A binder for this site on a DUF1883 domain-containing protein from Enterobacter bugandensis faces a mixed chemical problem. Aromatic and aliphatic side chains lie beside serines, a glutamate and an arginine, so covering the greasy parts risks burying polar groups without partners. Our binder is a nanobody, with both chains numbered sequentially rather than by an antibody scheme. Every structure and binding effect here is computed, not measured.

The target: MDNVVAEKLFLKENDGVRVNSNDRCAIFLLNDFELNSFISALKRGMLTPVYQSTPVEVFSPSSEIWNVVICFQGAARKIRFNMERIESLD

The starting nanobody: QVQLQESGGGLVQPGGSLRLSCAASGSTFPIFTMGWYRQVPGKERELVATILFDGGTNFADSARGRFTISRGNAKNTVYLQMNNLKPEDTAVYYCWSRVLNPGQTDTWGQGTQVTVSS

Here is the predicted structure of the unmutated complex.
Amino acid sequence: MDNVVAEKLFLKENDGVRVNSNDRCAIFLLNDFELNSFISALKRGMLTPVYQSTPVEVFSPSSEIWNVVICFQGAARKIRFNMERIESLD
Amino acid sequence: QVQLQESGGGLVQPGGSLRLSCAASGSTFPIFTMGWYRQVPGKERELVATILFDGGTNFADSARGRFTISRGNAKNTVYLQMNNLKPEDTAVYYCWSRVLNPGQTDTWGQGTQVTVSS
């Protein structure tokens, strides 16, 4: 039951990521330090994502390399998704 | 809706110590990460230290060995103990928190000035 994907991406402060999918999902920006604790919390049932219909967006609080973590609900027979970078223009 | 209240900044001589405090309120979900960033005018905000809900800690290289971070388990409070302070530690220090549910929300405090001057 591996409905979690992660990908590293550099994001400037206030840039974001948009996920589009045929499945409901939740997305998170986590640094490497947070990632292990997050995965452990998921497996132990200490954290249950609130899944939303796409598009789902998250925005970076600071300029650094993030793990973009996507948690899918898993209702779709085959999960399809894409990620788009959102650049802050304001 | 998380709100952060900071305290403990001020003026200190090189080699001195300061303790920063930050109290979070208004979260219905556990706060996953709390921590401190700092910013010098004209530069980007940089990480100083973080602490996870499970007690794990992480430090920037500039802080490692001089600063410690702790978190009150019964309270959403984080403390930064800064020892052996140097002029280059002068900055505005921002408390920061991260809640992951129902969607990820990062919250910043208003900032507290730390000035290390001989």

Each round mutates the parent, meaning the best nanobody so far.

Round 1 makes F53I/G56N/N101A. N101 hydrogen-bonds to the backbone of target T48, while F53 and G56 only graze the target. Does this make a better or a worse binder?

Prediction: neither; it stays comparable. N56 settles against target F33, while I53 and A101 find no lasting contact. The T48 bond may be dispensable, or its loss offset. The parent stays.

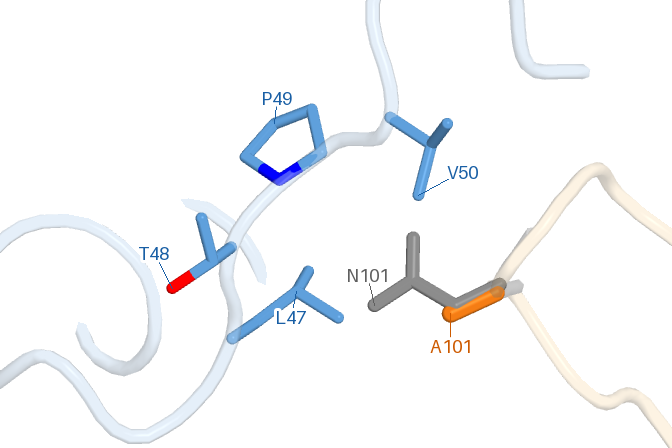
N101A near target T48 and V50, with the old side chain gray, the new one orange and target residues blue. These views use one predicted model apiece and draw its polar contacts as dashes; the text follows the consensus of the predictions, so the two can differ.

Round 2 makes D54H/W96P/L100T. D54 hydrogen-bonds to target S37, W96 brushes target E34 and P61, and L100 rests on target F28, F38 and L47. Does the variant bind less or more avidly?

Prediction: far less avidly, with no reliable bound structure. Polar threonine may suit that greasy patch poorly, but losing the aspartate or forcing proline into the backbone could also be responsible.

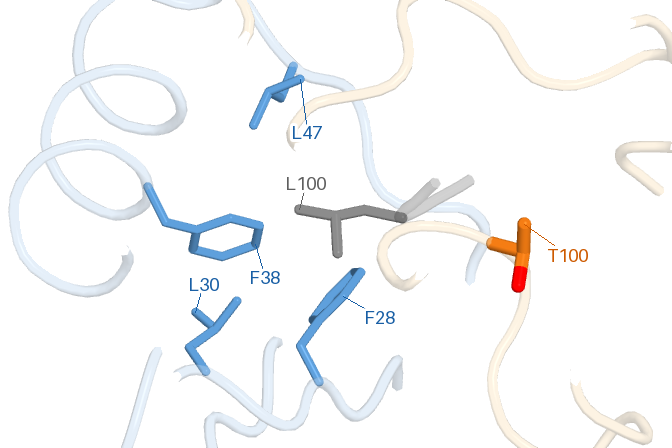
L100T beside target F28, L30, F38 and L47.

Round 3 makes T50D/L52T/R98V. T50 skims target F33, and L52 lies against target F33 and E34. R98 forms a salt bridge with that E34, leans on target W66 and bonds to the target's L29 backbone. Which way does affinity move?

Prediction: sharply downward, and the docking becomes uncertain. Removing the salt bridge while adding an acid is a plausible cause, though no mutation is isolated.

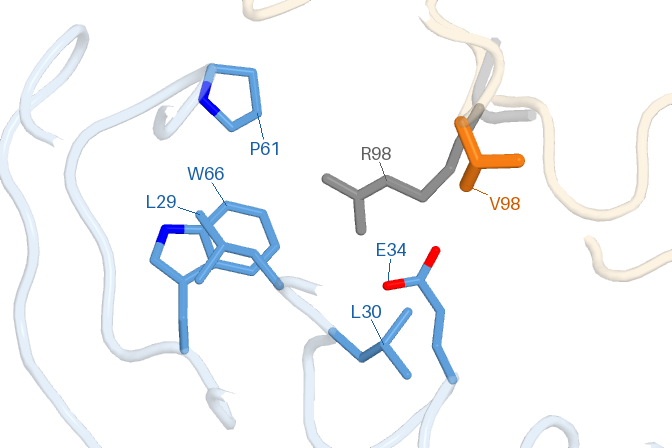
R98V, laid onto the parent's pose, near target L29, E34 and W66.

Round 4 makes L52T/W96M. L52 covers target F33 and E34, while W96 hardly reaches the target. Is binding gained or reduced?

Prediction: gained, by a wide margin, making this the new parent. T52 sits against target E34 and S37 and hydrogen-bonds to the serine. M96 has no stable contact, and R98 loses its backbone bond. A small hydroxyl side chain seems suited to this polar stretch of helix, though the two mutations share the credit.

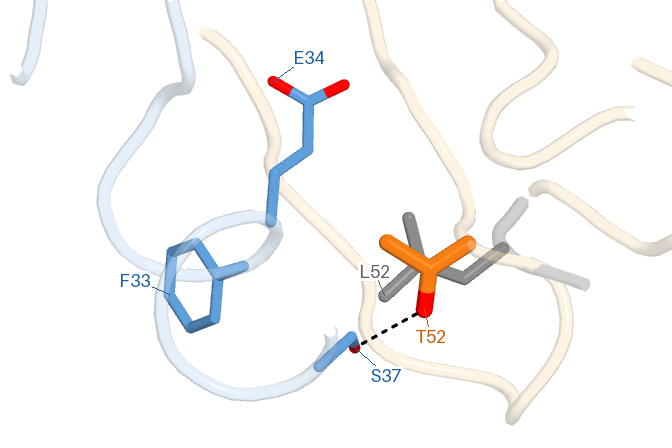
L52T beside target F33, E34 and S37.

Round 5 makes F29Y/N101G/D106Q. F29 has no persistent contact, N101 now only grazes target T48 and V50, and D106 rests on target P61. Is the variant a poorer binder?

Prediction: yes, a poorer one. Y29 just reaches target V50, G101 loses touch, and Q106 keeps the P61 contact. Framework residues Y37, E44 and W108 lose contacts with target residues 61 to 63, which may explain the drop.

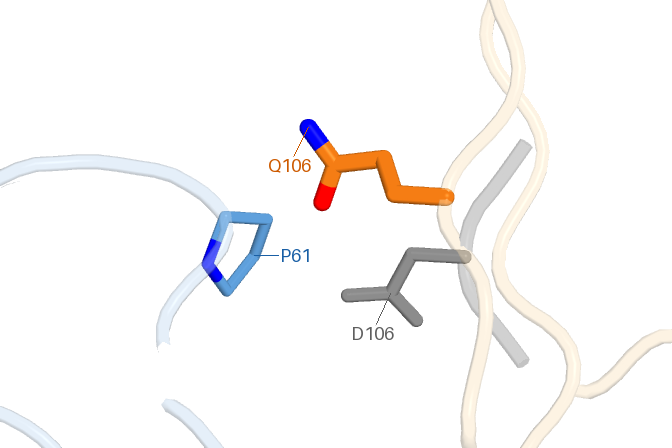
D106Q next to target P61.

Round 6 makes F29Y/F53L/D106Q. F29 sits clear of the target, F53 brushes target S37, A41 and M46, and D106 meets target P61. Better binder or worse?

Prediction: about the same, so the parent stays. The nanobody shifts, with Y29 against target V50, L53 against target M46 and Q106 still on P61. D54 gains hydrogen bonds to target S40 and R44, while nanobody Y37 lets go of target S62 and E64. The gains and losses may cancel.

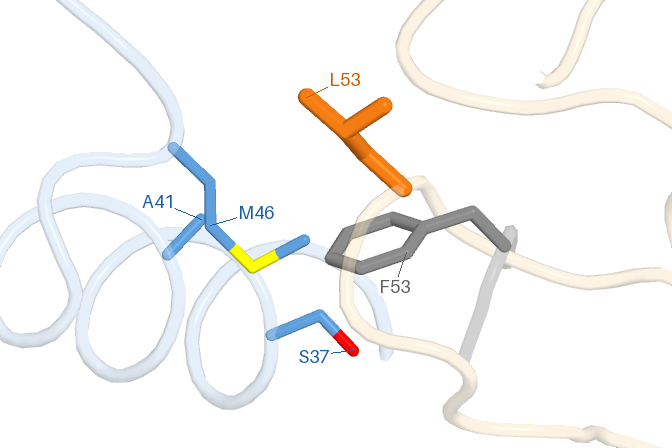
F53L near target S37, A41 and M46.

Round 7 makes T28I/F53L/D106Q. T28 has no regular partner, F53 lightly touches the target around A41, and D106 lies on target P61. Is binding less or more avid?

Prediction: less avid. L53 again meets target M46 and Q106 stays on P61, but I28 finds nothing. This differs from round 6 only at positions 28 and 29, suggesting that Y29 helps, I28 hurts, or both.

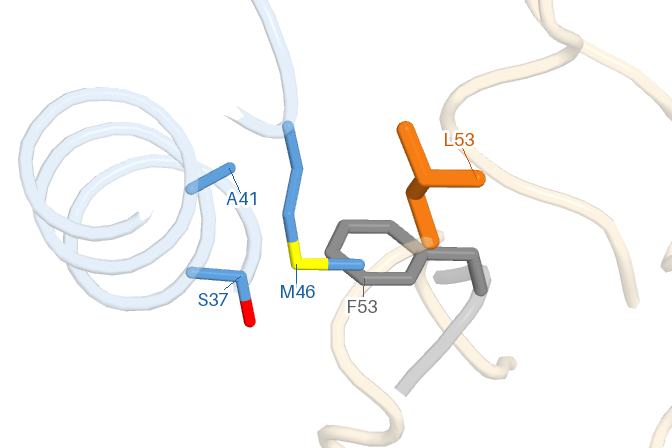
F53L with target S37, A41 and M46.

Round 8 makes F29Y/F53L/N101G. F29 lacks a steady partner, F53 skims target S37, A41 and M46, and N101 skims target T48 and V50. Where does affinity go?

Prediction: upward, and all three mutations carry forward. In a shifted pose, Y29 lies on target V50, L53 nestles against target M46 and L47, and G101 grazes target F28 and V50. Leucine plausibly fits those aliphatic neighbours well. The preceding three rounds all included D106Q, so it may have masked a benefit.

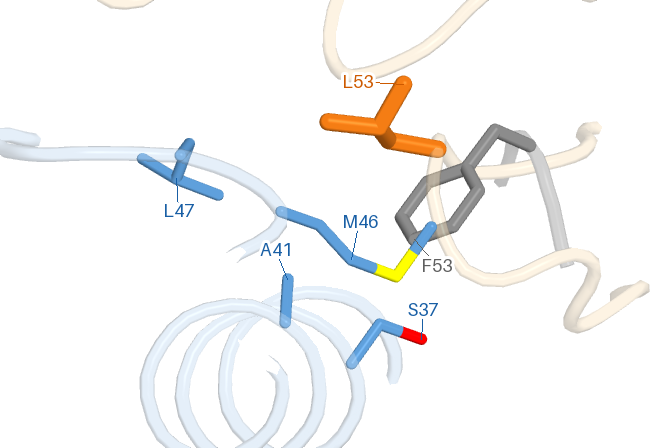
F53L among target S37, A41, M46 and L47.

Round 9 makes F32Y/T33K/D54E. F32 fits against target E34, S37, F38 and L47. T33 hydrogen-bonds to target E34, and D54 to target S37. Is binding gained or reduced?

Prediction: greatly reduced, with no trustworthy pose. Every replacement is larger, so crowding against the target helix is a reasonable guess.

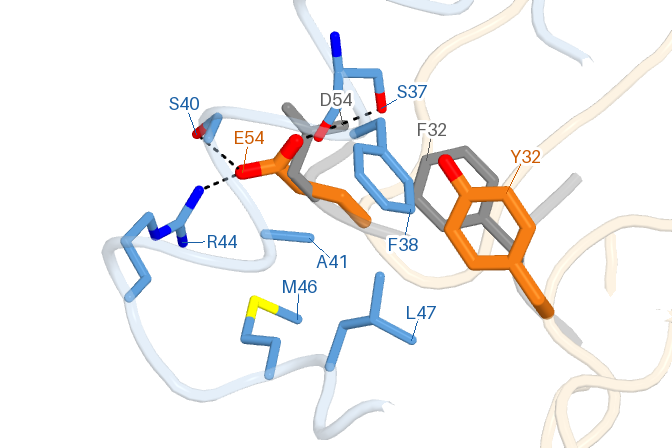
D54E and F32Y near target S37, F38, S40 and R44.

Round 10 makes D54K alone, replacing the aspartate that touches and hydrogen-bonds to target S37. Is this a poorer binder?

Prediction: yes, far poorer. K54 brings positive charge close to target R44, and nanobody L53 comes away from target M46 and L47. Repulsion and the lost serine bond probably both count. Histidine and glutamate here also appeared in heavy predicted losses, consistent with a preference for a short acid.

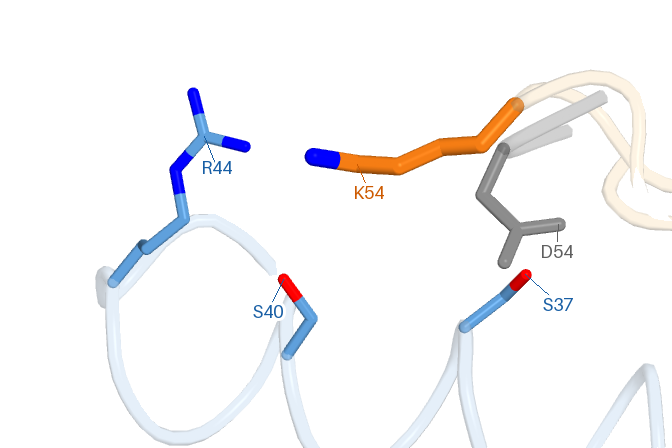
D54K near target S37, S40 and R44, with the old binder laid onto the new pose.

Round 11 makes F32R/L100Y/G103K. F32 sits against the target's helix at F38, L100 contacts target F28, L30 and F38, and G103 brushes target F28. Does the binder get better or worse?

Prediction: much worse, and no dependable complex emerges. Charged and polar groups arriving at a largely hydrophobic surface could explain it, but the blame cannot be divided.

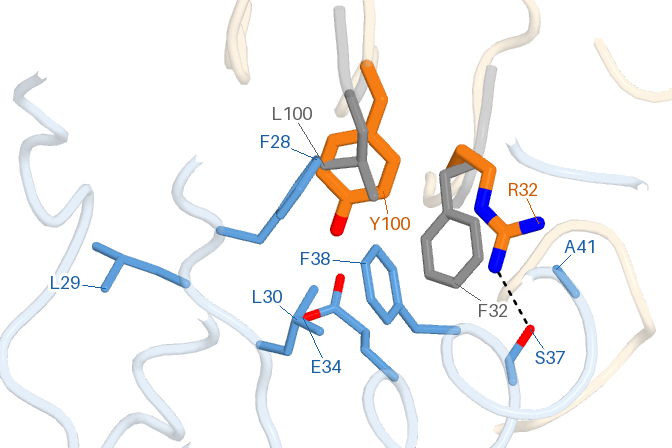
F32R and L100Y near target F28, L30, E34 and F38.

Round 12 makes T57P/L100F/Q104G. T57 grazes target F33, and L100 fills the patch at target F28, L30 and F38. Q104 touches target V58 and hydrogen-bonds to the target's L29 backbone. Less avid or more?

Prediction: far less avid, with the binding mode unresolved. Phenylalanine is hydrophobic but may be too bulky, while glycine forfeits the side-chain bond and proline may distort CDR2.

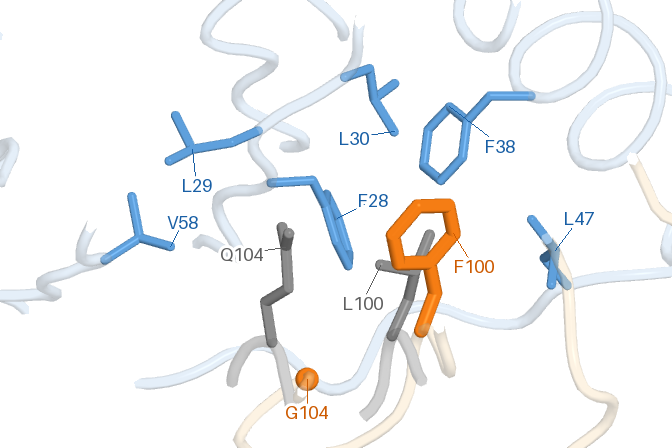
L100F and Q104G near target F28, L29, F38 and V58.

Round 13 makes G103P, at a CDR3 glycine that only skims target F28. Which way does affinity move?

Prediction: upward, giving a new parent. P103 makes no lasting contact, and L100 even loses target L30, so contacts do not explain the gain. Proline may stiffen the loop in a shape suited to binding.

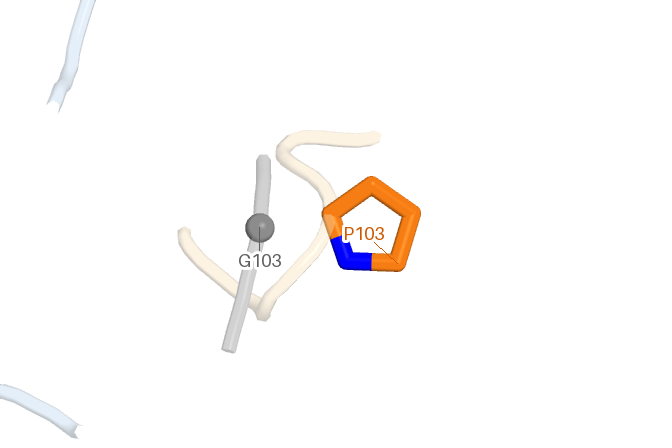
G103P, with no target residue close enough to draw.

Round 14 makes L53W, where leucine rests on target M46. Is binding gained or reduced?

Prediction: reduced. W53 spreads over target S40, A41 and M46 and hydrogen-bonds to the target's S37 backbone. However, Y29 loses target V50, T52 loses target F33, and D54 loses its bond to target S40. The big ring apparently gains its contacts at its neighbours' expense.

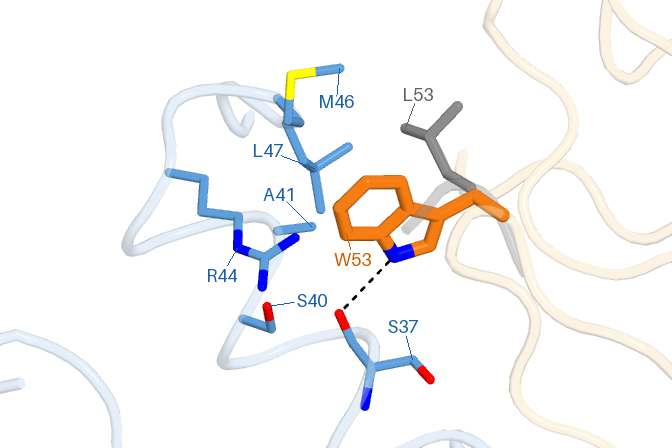
L53W beside target S37, S40, A41 and M46.

Round 15 makes F32N, replacing the ring that meets target E34, S37, F38 and L47. Is the variant a poorer binder?

Prediction: yes, by a long way. N32 scarcely reaches target E34, and the nanobody shifts, losing contacts with target V50, F33 and S40. The phenyl ring looks like an anchor that a small amide cannot replace.

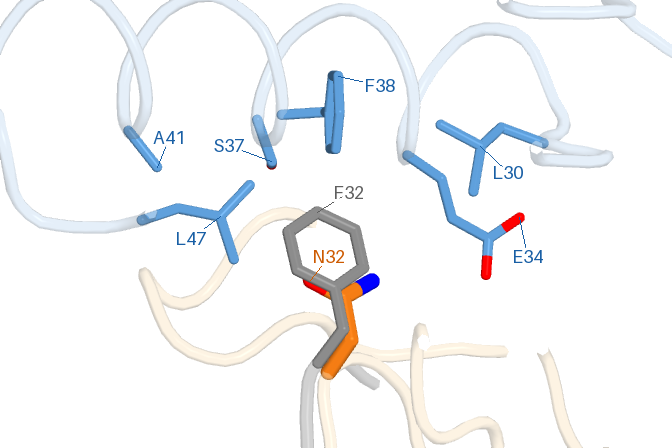
F32N near target E34, S37, F38 and L47.

Round 16 makes T33I, where threonine hydrogen-bonds to target E34. Better binder or worse?

Prediction: worse. I33 touches E34 but has no hydroxyl to offer it. R98 also loses its packing against target E34 and W66, and Q104 against target L29. The glutamate seems to need a polar partner here.

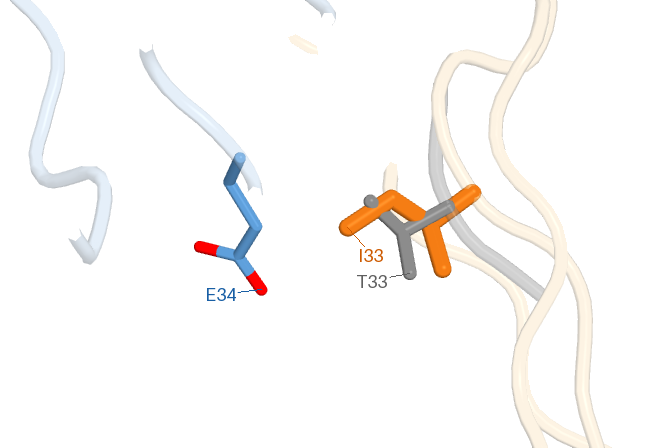
T33I beside target E34.

Round 17 makes L53F/L100Y. L53 lies against target M46, and L100 against target F28 and F38. Does it bind less or more avidly?

Prediction: far less avidly. F53 meets target A41, while Y100 touches target F28 and L30 and hydrogen-bonds to target E34 and the L29 backbone. Yet D54 loses its bonds to target S40 and R44, and Y29 leaves target V50. As in round 14, added bulk may disturb the wider fit.

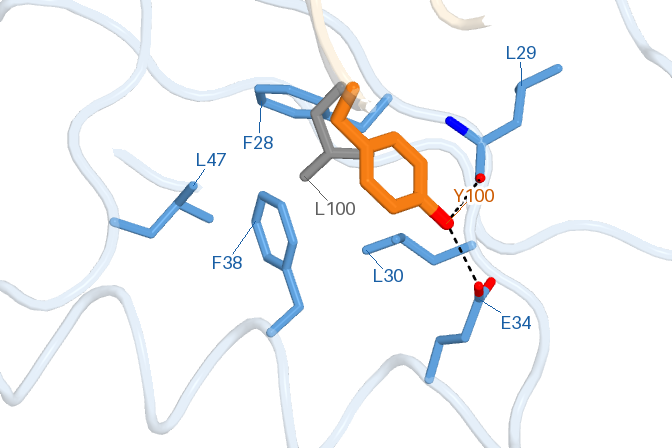
L100Y among target F28, L29, E34 and F38.

The best design comes from round 13 and carries F29Y/L52T/F53L/W96M/N101G/G103P. It is predicted to bind far better than the starting nanobody, with a confidently modelled interface.

The final sequence: QVQLQESGGGLVQPGGSLRLSCAASGSTYPIFTMGWYRQVPGKERELVATITLDGGTNFADSARGRFTISRGNAKNTVYLQMNNLKPEDTAVYYCMSRVLGPPQTDTWGQGTQVTVSS

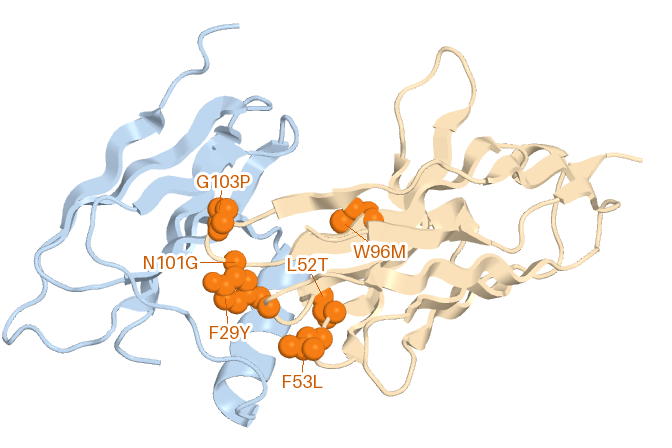
The final complex, target pale blue and binder pale orange, with side chains that differ from the start as orange spheres.

So what does this target want? The predictions favor phenylalanine at nanobody position 32, against target F38 and L47, and leucine at 53 and 100, against target M46 and the F28/F38 patch respectively. Around that core they favor precise polar partners: T33 and R98 for target E34, T52 and D54 for target S37, and Q104 for the target's L29 backbone. Y29 on target V50 and a proline at 103 complete the preferred design.

The evidence is most direct at 32, 33, 53, 54 and 103, where mutations are tested alone. The predictions argue against positive charge near target R44, removing the partners of target E34, shrinking F32, and putting large rings at 53 or probably 100, even when those rings make new hydrogen bonds.